The target is an ester cyclase from Actinomycetota, and the sequence below may be only one domain of it.

Target sequence: MLRGYLACGDAGTLDDLGTWLHDDVVVHPSGGGPPYSGVPEAALTWAEAHEGLGSLRHEVHDVVAQRLPDGDDRVVARVRVSGTHDGAFLGLDPTGRPLAVDQGLFARVSQGRITELWEITDTGQALQQLGVVGVDQPLTPGPRPAGQPEPSEPVESPAATPTEPPDL

The site centres on a helical stretch from P40 to E51, flanked by loops at S30–P34 and D86–L92. It mixes acidic residues (E41, E48, E51, D86) with small or greasy ones (A43, L44, A47, L90, L92). The binder is a nanobody, numbered sequentially along its chain.

Starting binder sequence: QVQLQESGGGSVQAGGSLRLSCVASGSTISFYTMDWYRQAPGKQRELVAGILRRGSTVYGDFVKGRFTISRDNAKNTVYLQMDSLKPEDTAVYYCAAKSYDRGGILLTYWGHGTQVTVSS

The two are predicted to dock like this:
Amino acid sequence: MLRGYLACGDAGTLDDLGTWLHDDVVVHPSGGGPPYSGVPEAALTWAEAHEGLGSLRHEVHDVVAQRLPDGDDRVVARVRVSGTHDGAFLGLDPTGRPLAVDQGLFARVSQGRITELWEITDTGQALQQLGVVGVDQPLTPGPRPAGQPEPSEPVESPAATPTEPPDL
Amino acid sequence: QVQLQESGGGSVQAGGSLRLSCVASGSTISFYTMDWYRQAPGKQRELVAGILRRGSTVYGDFVKGRFTISRDNAKNTVYLQMDSLKPEDTAVYYCAAKSYDRGGILLTYWGHGTQVTVSS
């Protein structure tokens, strides 16, 4: 199930996402951003990933599945996400660097389609590999003494504050 | 901060056409994925169309070839051409600009919306 979904997205065959995703799928993106719903929004998100990362690939390593009392399945996977930072990604201009990070996927599956998906991606690992963290600040020296405060403010691009949508 | 202003809404008979415009200020749209969303009373907001920075497009399933999104970065404007309009297309249409912050969180900037009303 998750392997087919990720293979579809990696291949860029986004018209086929409805094979793997329920029409009313809800996706909870990493980092606590707002969830989004539906196959078109998932396709948009995949298209964004392909614009940012050349040779995008999701390699599934561990899968755990549980049949739930209502007949749905819970499927959990440990995933390795890789690509080349050759477009805008994570708010960064392309660096040309390779990227390989860990991701956890938690899916609810009903009748062979994902109805809800949580994505947990190690963006800290991504930022280190792309040279944002640990390049522009002194890296933590060896083992850190107890009680040492966090490093000072990182170099960052101007962040725009999102506006609330107009009332529904 | 980007600010978005929609225009081109109004009333039209079924089978008619409208062209929505969304003019951006405060930033260039070349840095954003630009979307149109719509919301009818009592319904959830839904994606109508999106156009990525490099020009790829995505459409909601209900569009079925009737609408076309485009962008003109030189005019800082995104368009939605709506043809073969149906009463079901009656909604407030919102322009949105999307980008990700450094933490990977999606930031969305919304326009004020423009009303589209399609009479049978």
């Amino acid at each position: 199930m998750l392997r087919g979904y990720l293979a579809c997205g990696d291949a860029g065959t986004l018209d086929d996402l409805g094979t793997w995703l329920h029409d009313d799928v809800v996706v909870h993106p990493s980092g606590g951003g707002p969830p989004y719903s539906g196959v078109p929004e998932a396709a948009l998100t995949w298209a964004e990933a392909h614009e940012g990362l050349g040779s995008l690939r999701h390699e599934v390593h561990d899968v755990v599945a549980q049949r739930l009392p209502d007949g749905d399945d819970r499927v959990v996977a440990r995933v390795r996400v890789s690509g080349t930072h050759d477009g805008a990604f994570l708010g960064l201009d392309p660096t040309g660097r390779p990227l390989a990070v860990d991701q956890g996927l938690f899916a609810r599956v009903s009748q062979g389609r994902i109805t809800e998906l949580w994505e947990i991606t190690d963006t800290g690992q991504a930022l280190q590999q792309l040279g944002v963290v640990g390049v522009d600040q002194p890296l933590t020296p060896g083992p850190r003494p107890a009680g040492q405060p966090e490093p000072s403010e990182p170099v960052e691009s101007p962040a725009a504050t999102p506006t609330e949508p107009p009332d529904l | 901060q980007v600010q978005l202003q929609e225009s081109g809404g109004g009333s039209v008979q079924a089978g008619g056409s409208l062209r929505l415009s969304c003019v951006a200020s405060g930033s260039t749209i070349s840095f954003y994925t630009m979307d149109w969303y719509r919301q009818a009373p009592g319904k959830q907001r839904e994606l109508v169309a999106g156009i990525l920075r490099r020009g790829s497009t995505v459409y909601g399933d209900f569009v079925k070839g009737r609408f076309t999104i485009s962008r003109d970065n030189a005019k800082n404007t995104v368009y939605l051409q709506m043809d073969s309009l149906k009463p079901e297309d009656t909604a407030v249409y919102y322009c949105a600009a999307k980008s990700y912050d450094r933490g990977g969180i999606l930031l969305t900037y919304w326009g004020h919306g423009t009303q589209v009303t399609v009479s049978s």

In the starting model, binder T33 and Y37 hydrogen-bond to target E48 and E41. L52 and V58, both in CDR2, pack against the helices, while R54 bonds around E51 and D86. Several framework and CDR3 residues also touch the target's tail, between A160 and L168. Structures and outcomes alike are computed here; none has been measured in an experiment.

## Round 1: S99→I

The change is S99→I, and it is expected to give a weaker binder than the parent sequence, which stays as it was. S99 sits in CDR3 and has no steady contact with the target. I99 has none either, although the binder's pose shifts. The swap puts a larger, greasy side chain where a small polar one was, but the contacts do not explain the loss.

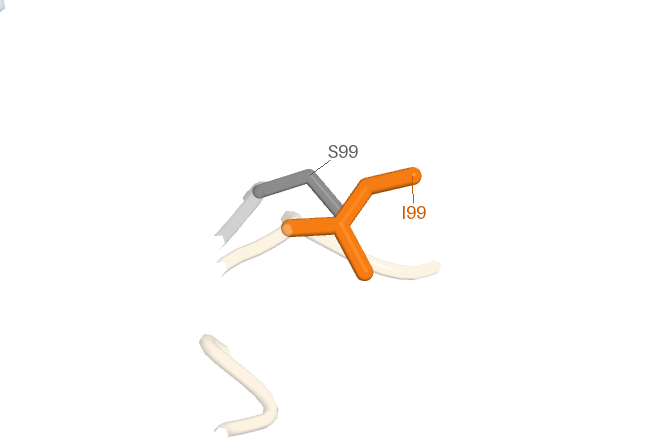
S99→I in close-up, old side chain gray and new one orange; no target residue (blue in these views) is close enough to be drawn. In every panel, a dashed line is a polar contact in that particular model; the text follows the consensus of the predictions, so the two can differ.

## Round 2: V58→A

The change is V58→A. It is predicted to be very harmful, so the parent sequence is kept. V58, in CDR2, packs on target P40, A43 and L44. With A58 the model no longer settles on a confident placement, so no new contacts can be read. Alanine is smaller than valine, and the likely reason is that it fills less of this greasy patch.

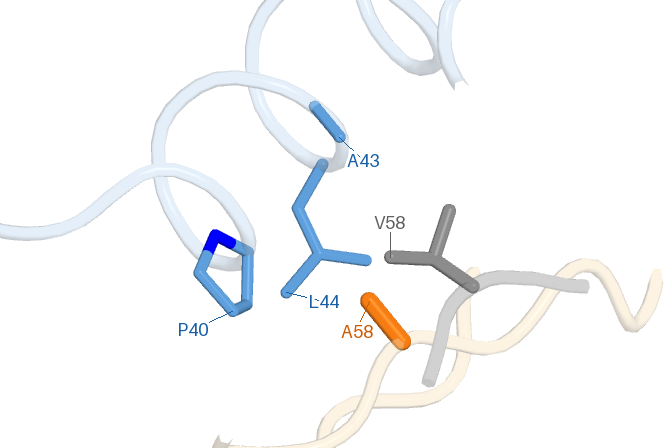
V58→A in close-up, with target residues P40, A43 and L44.

## Round 3: Y100→L + L107→I

Two CDR3 changes come together, Y100→L + L107→I, and predicted binding is reduced. The parent sequence carries on unchanged. Y100 only grazes target L90 and G91, whereas L100 packs on L90. L107 packs on P162 in the target's tail, and I107 loses that contact as the pose shifts. The extra contact at L90 evidently does not make up for the rest, but the pair cannot show which change does the damage.

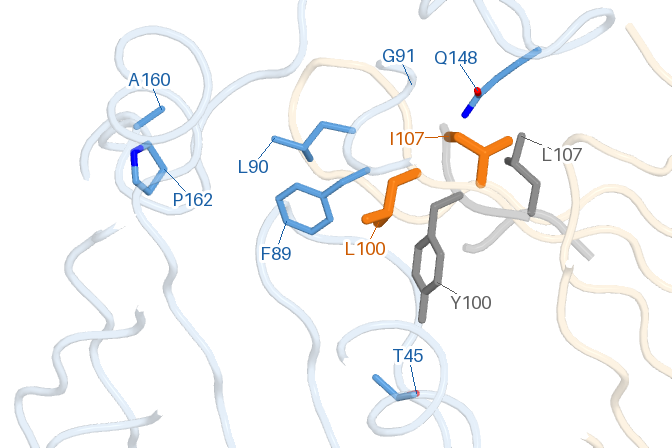
Y100→L + L107→I in close-up, with target residues including L90, G91, A160 and P162.

## Round 4: R54→H

R54→H is the change, and the result is expected to be a much weaker binder; the parent sequence stands. R54 lies in CDR2. Its side chain hydrogen-bonds to the backbone of target E51 and D86, its own backbone bonds to E51, and it packs on E51 as well. With H54, no dependable pose emerges. Histidine is shorter and less reliably charged than arginine, which probably suits this acidic corner less well.

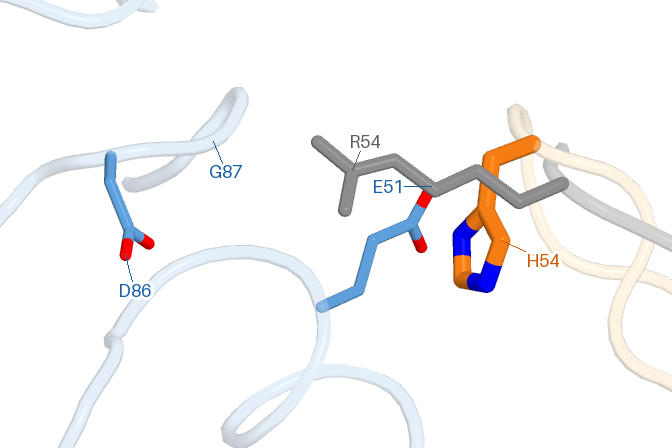
R54→H in close-up, with target residues E51, D86 and G87.

## Round 5: L52→G + Y59→F

Both changes, L52→G + Y59→F, fall in CDR2. Together they are predicted to be severely harmful, and neither is carried forward. L52 packs on target L44, A47, E48 and E51, while Y59 makes only slight contact with P40. The modelled pose of the double variant is not trustworthy. Glycine has no side chain to replace leucine's packing, a plausible cause, though Y59→F was not tested alone.

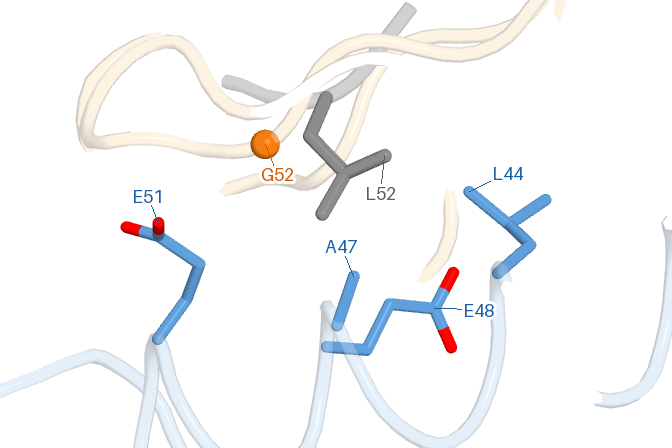
L52→G in close-up, with target residues L44, A47, E48 and E51.

## Round 6: R102→L

For R102→L, predicted binding is reduced, and the parent sequence remains in place. R102 is a CDR3 residue that packs on E156 of the target. L102 turns to L92 instead, and the whole pose shifts. A greasy contact is thus gained, but a positive charge next to an acidic residue is given up, which may be why the exchange does not pay.

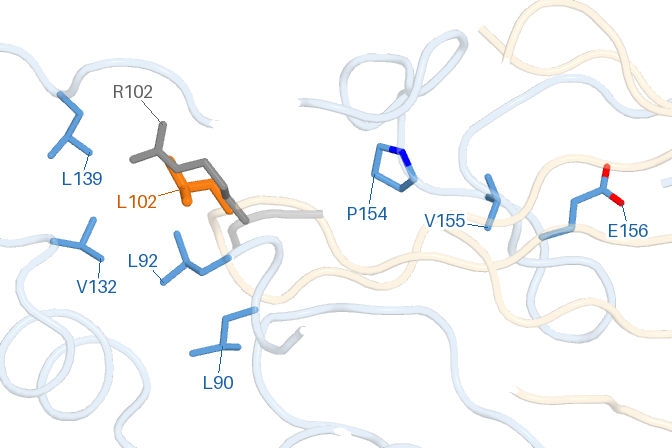
R102→L in close-up, with target residues including L90, L92 and E156.

## Round 7: V58→P + L107→I

This round joins V58→P in CDR2 to L107→I in CDR3. The pair is expected to be a far weaker binder than the parent sequence, which is retained. Before the change, V58 packs on target P40, A43 and L44, and L107 on P162. Afterwards the model gives no placement worth reading at either position. Losing valine's side chain from the greasy patch may contribute, but the two changes are not separated.

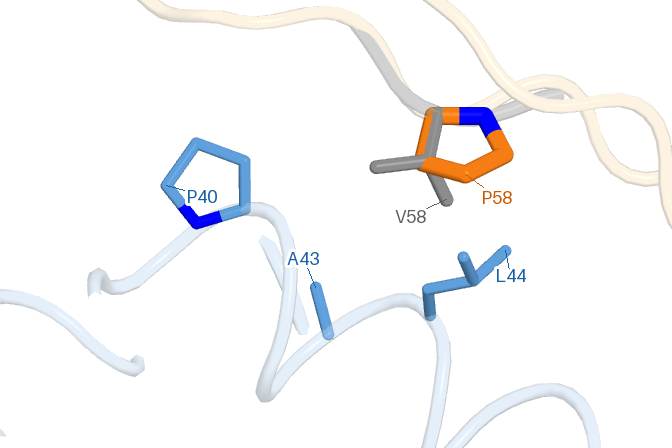
V58→P, laid onto the earlier design's pose, with target residues P40, A43 and L44.

## Round 8: Y100→H

Y100→H is predicted to be helpful, and it joins the parent sequence. In CDR3, Y100 lightly touches target L90 and G91. H100 keeps those light touches and adds another at E48. The pose shifts, and R102 now packs on L92. Histidine is smaller than tyrosine and can carry positive charge, so it may sit more comfortably near acidic E48, although contacts this slight leave the reason uncertain.

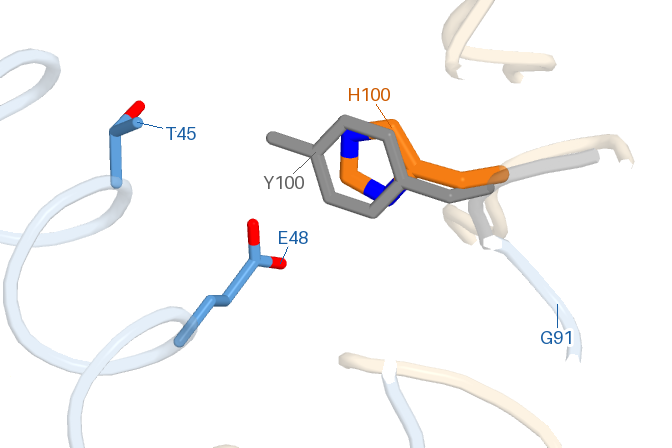
Y100→H in close-up, with target residues T45, E48 and G91.

## Round 9: R54→K + I105→R

The changes are R54→K in CDR2 + I105→R in CDR3. Predicted binding is improved, and both enter the parent sequence. K54 keeps the backbone hydrogen bond to target E51, the side-chain bond to E51's backbone and the packing there, but loses the bond to D86's backbone. I105 packs on G31, while R105 lightly brushes G31, G32 and G33. Lysine retains a long, positive side chain beside E51, which probably makes it tolerable. The contacts do not show where the gain comes from, or which change brings it.

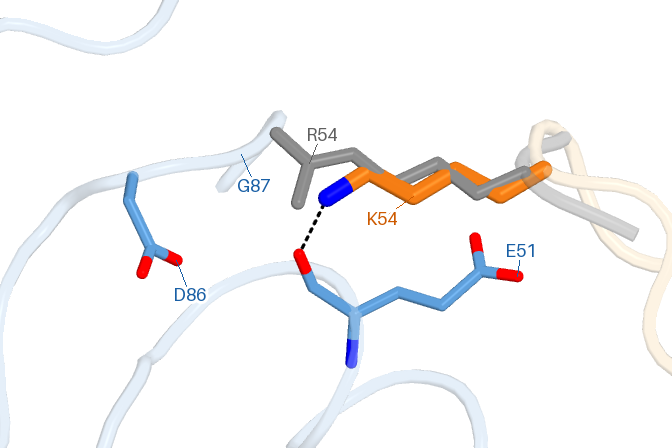
R54→K in close-up, with target residues E51, D86 and G87.

## Round 10: S56→A

With S56→A, predicted binding is essentially unchanged, and the parent sequence is not updated. S56, in CDR2, makes only a faint contact with target E51. A56 has no steady contact, and the pose shifts. Since the serine contributes so little to begin with, removing its polar group probably costs little.

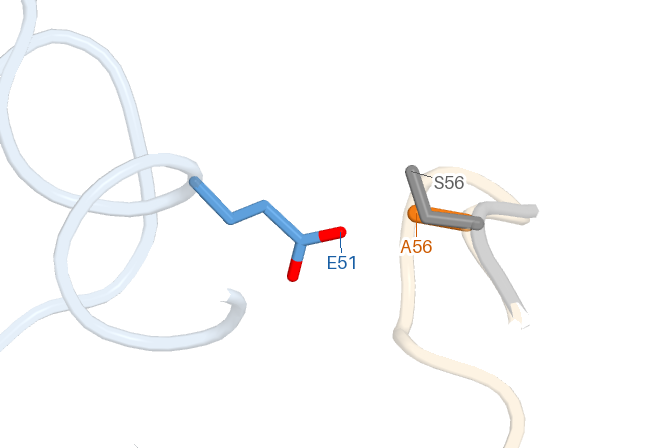
S56→A in close-up, with target residue E51.

## Round 11: K98→R

The change K98→R is expected to make a stronger binder, and it is carried forward. K98, in CDR3, just touches target E41 and L44. R98 packs on L44 and forms a salt bridge with E48, while L52 gives up its own packing on L44. Both side chains are positive, but arginine is larger, and the likely benefit is that it reaches the greasy and the acidic neighbour together.

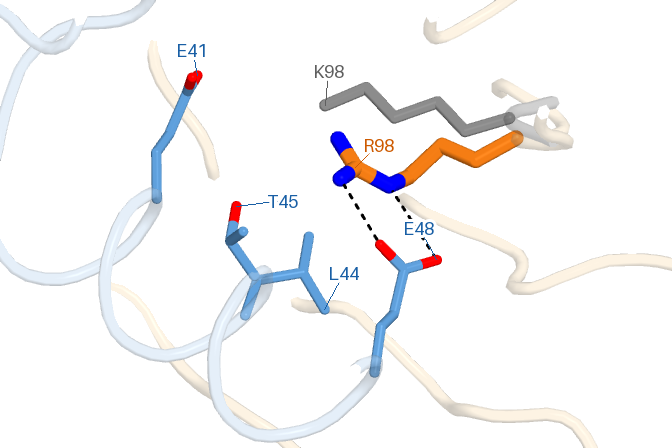
K98→R in close-up, with target residues E41, L44, T45 and E48.

## Round 12: R53→Q

R53→Q is predicted to be harmless, giving no clear gain or loss, so the parent sequence keeps R53. This CDR2 residue hydrogen-bonds to target E51 through its backbone and packs on A88. Q53 keeps the backbone bond but loses A88. Elsewhere, L52 packs on L44 again, K54 forms a salt bridge with D86, and G55 adds a backbone bond to E51. These gains may offset the lost packing and positive charge.

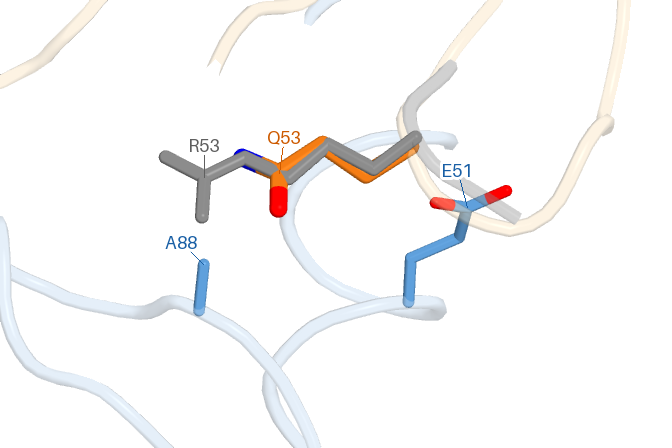
R53→Q, with the old binder laid onto the new pose and target residues E51 and A88.

## Round 13: R105→P + L106→Y

Two neighbouring CDR3 changes are made, R105→P + L106→Y. The outcome is a large predicted loss of binding, and the parent sequence is unaltered. R105 lightly touches target G31, G32 and G33, whereas P105 packs on G33. L106 barely meets P34, whereas Y106 packs on and hydrogen-bonds to E48. L52, V58 and H100 also gain packing as the pose shifts, but R53 loses its backbone bond to E51 and H100 its backbone bond to G91. Those losses may matter, yet the contacts do not fully explain so large a drop, nor assign it to one change.

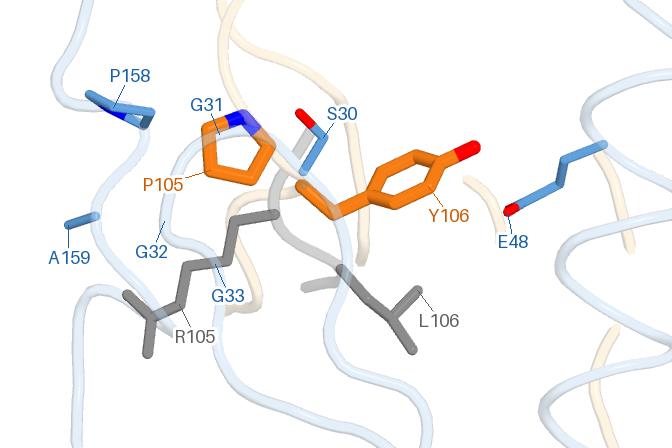
R105→P + L106→Y in close-up, with target residues including G31, G32, G33 and E48.

## Round 14: L52→W

L52→W is predicted to be highly harmful, and the parent sequence keeps its leucine. L52 packs on target A47, E48 and E51 from CDR2. W52 leaves the model without a confident pose, so its contacts cannot be described. Tryptophan is much bulkier than leucine, and the space against the helix is probably too tight for it.

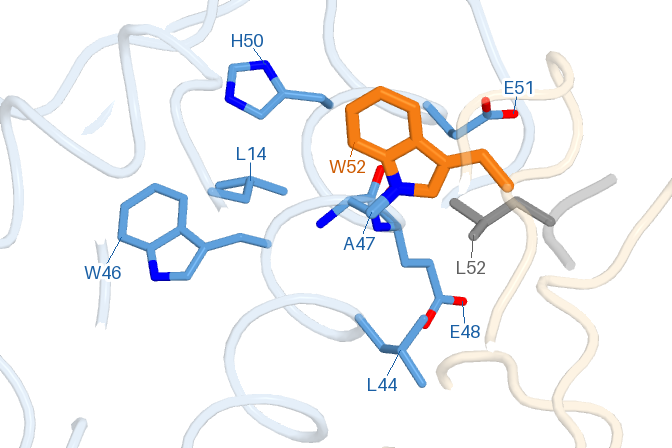
L52→W in close-up, with target residues including L44, A47, E48 and E51.

## Round 15: T33→V + G50→S

The pair is T33→V in CDR1 + G50→S in CDR2. Predicted binding stays about level, and neither change is adopted. T33 packs on and hydrogen-bonds to target E48; V33 keeps the packing but, lacking a polar group, loses the bond. G50 scarcely touches L44, while S50 packs on it. The pose shifts, and R98 gains a salt bridge with E41. The new contacts may compensate for the lost bond, but the separate effects are unknown.

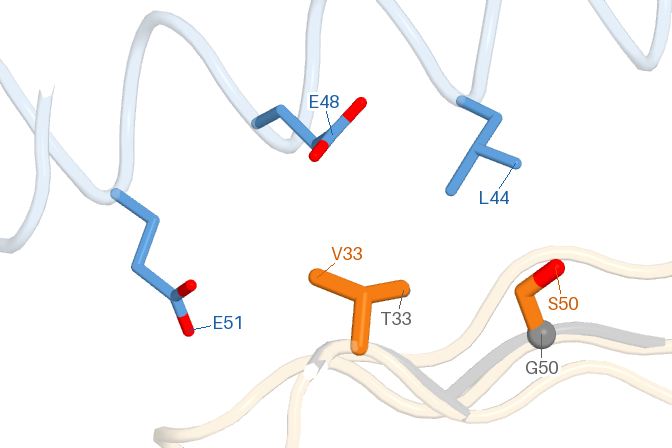
T33→V + G50→S, with the old binder laid onto the new pose and target residues L44, E48 and E51.

## The final design

The best design is the parent sequence left after round 11. It carries Y100→H, R54→K, I105→R and K98→R, and is predicted to bind far better than the starting sequence.

Final binder sequence: QVQLQESGGGSVQAGGSLRLSCVASGSTISFYTMDWYRQAPGKQRELVAGILRKGSTVYGDFVKGRFTISRDNAKNTVYLQMDSLKPEDTAVYYCAARSHDRGGRLLTYWGHGTQVTVSS

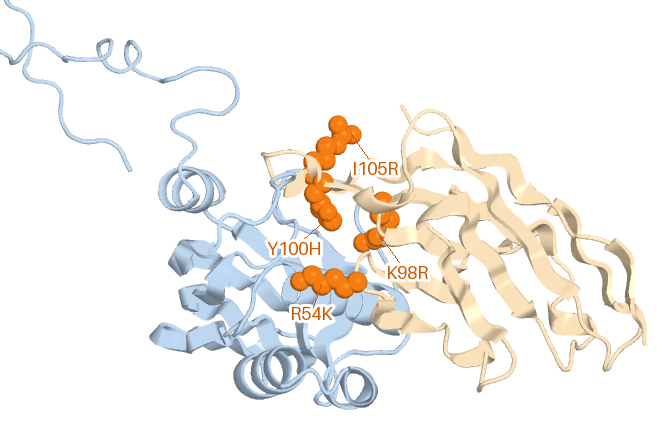
The whole final complex, target pale blue and binder pale orange, with the side chains that differ from the start as orange spheres.

## What this target wants from a binder

The predictions favor a binder that sets mid-sized greasy side chains against the helix and positive ones beside its acidic residues. Position 52 calls for leucine: tryptophan fails alone, and glycine fails in a pair. Position 58 calls for valine, which packs on A43 and L44; alanine alone is very harmful, and proline does badly in company.

Position 54 needs a long, positive side chain near E51 and D86. Arginine and lysine both serve, though lysine was tested only alongside I105→R, and histidine is to be avoided. At position 98, arginine is favored over lysine, pairing with E48 while packing on L44. Position 102 also favors arginine over leucine, even though it packs on L92 and L127 in the final model.

Position 100 favors histidine over tyrosine; leucine there loses, but only in a pair. Y37, bonded to E41, and L47, packed on P40, E41 and L44, also hold the interface, though neither was varied. Positions 53 and 56 tolerate the single changes tried, and 33 and 50 tolerate theirs together.

Proline at 105 with tyrosine at 106 is best avoided as a pair, and isoleucine at 99 is unfavorable for reasons the contacts leave open. Isoleucine at 107 appears only in losing pairs, so its own effect is unresolved. Finally, new contacts alone are a poor guide: several changes gain packing and still lose predicted binding.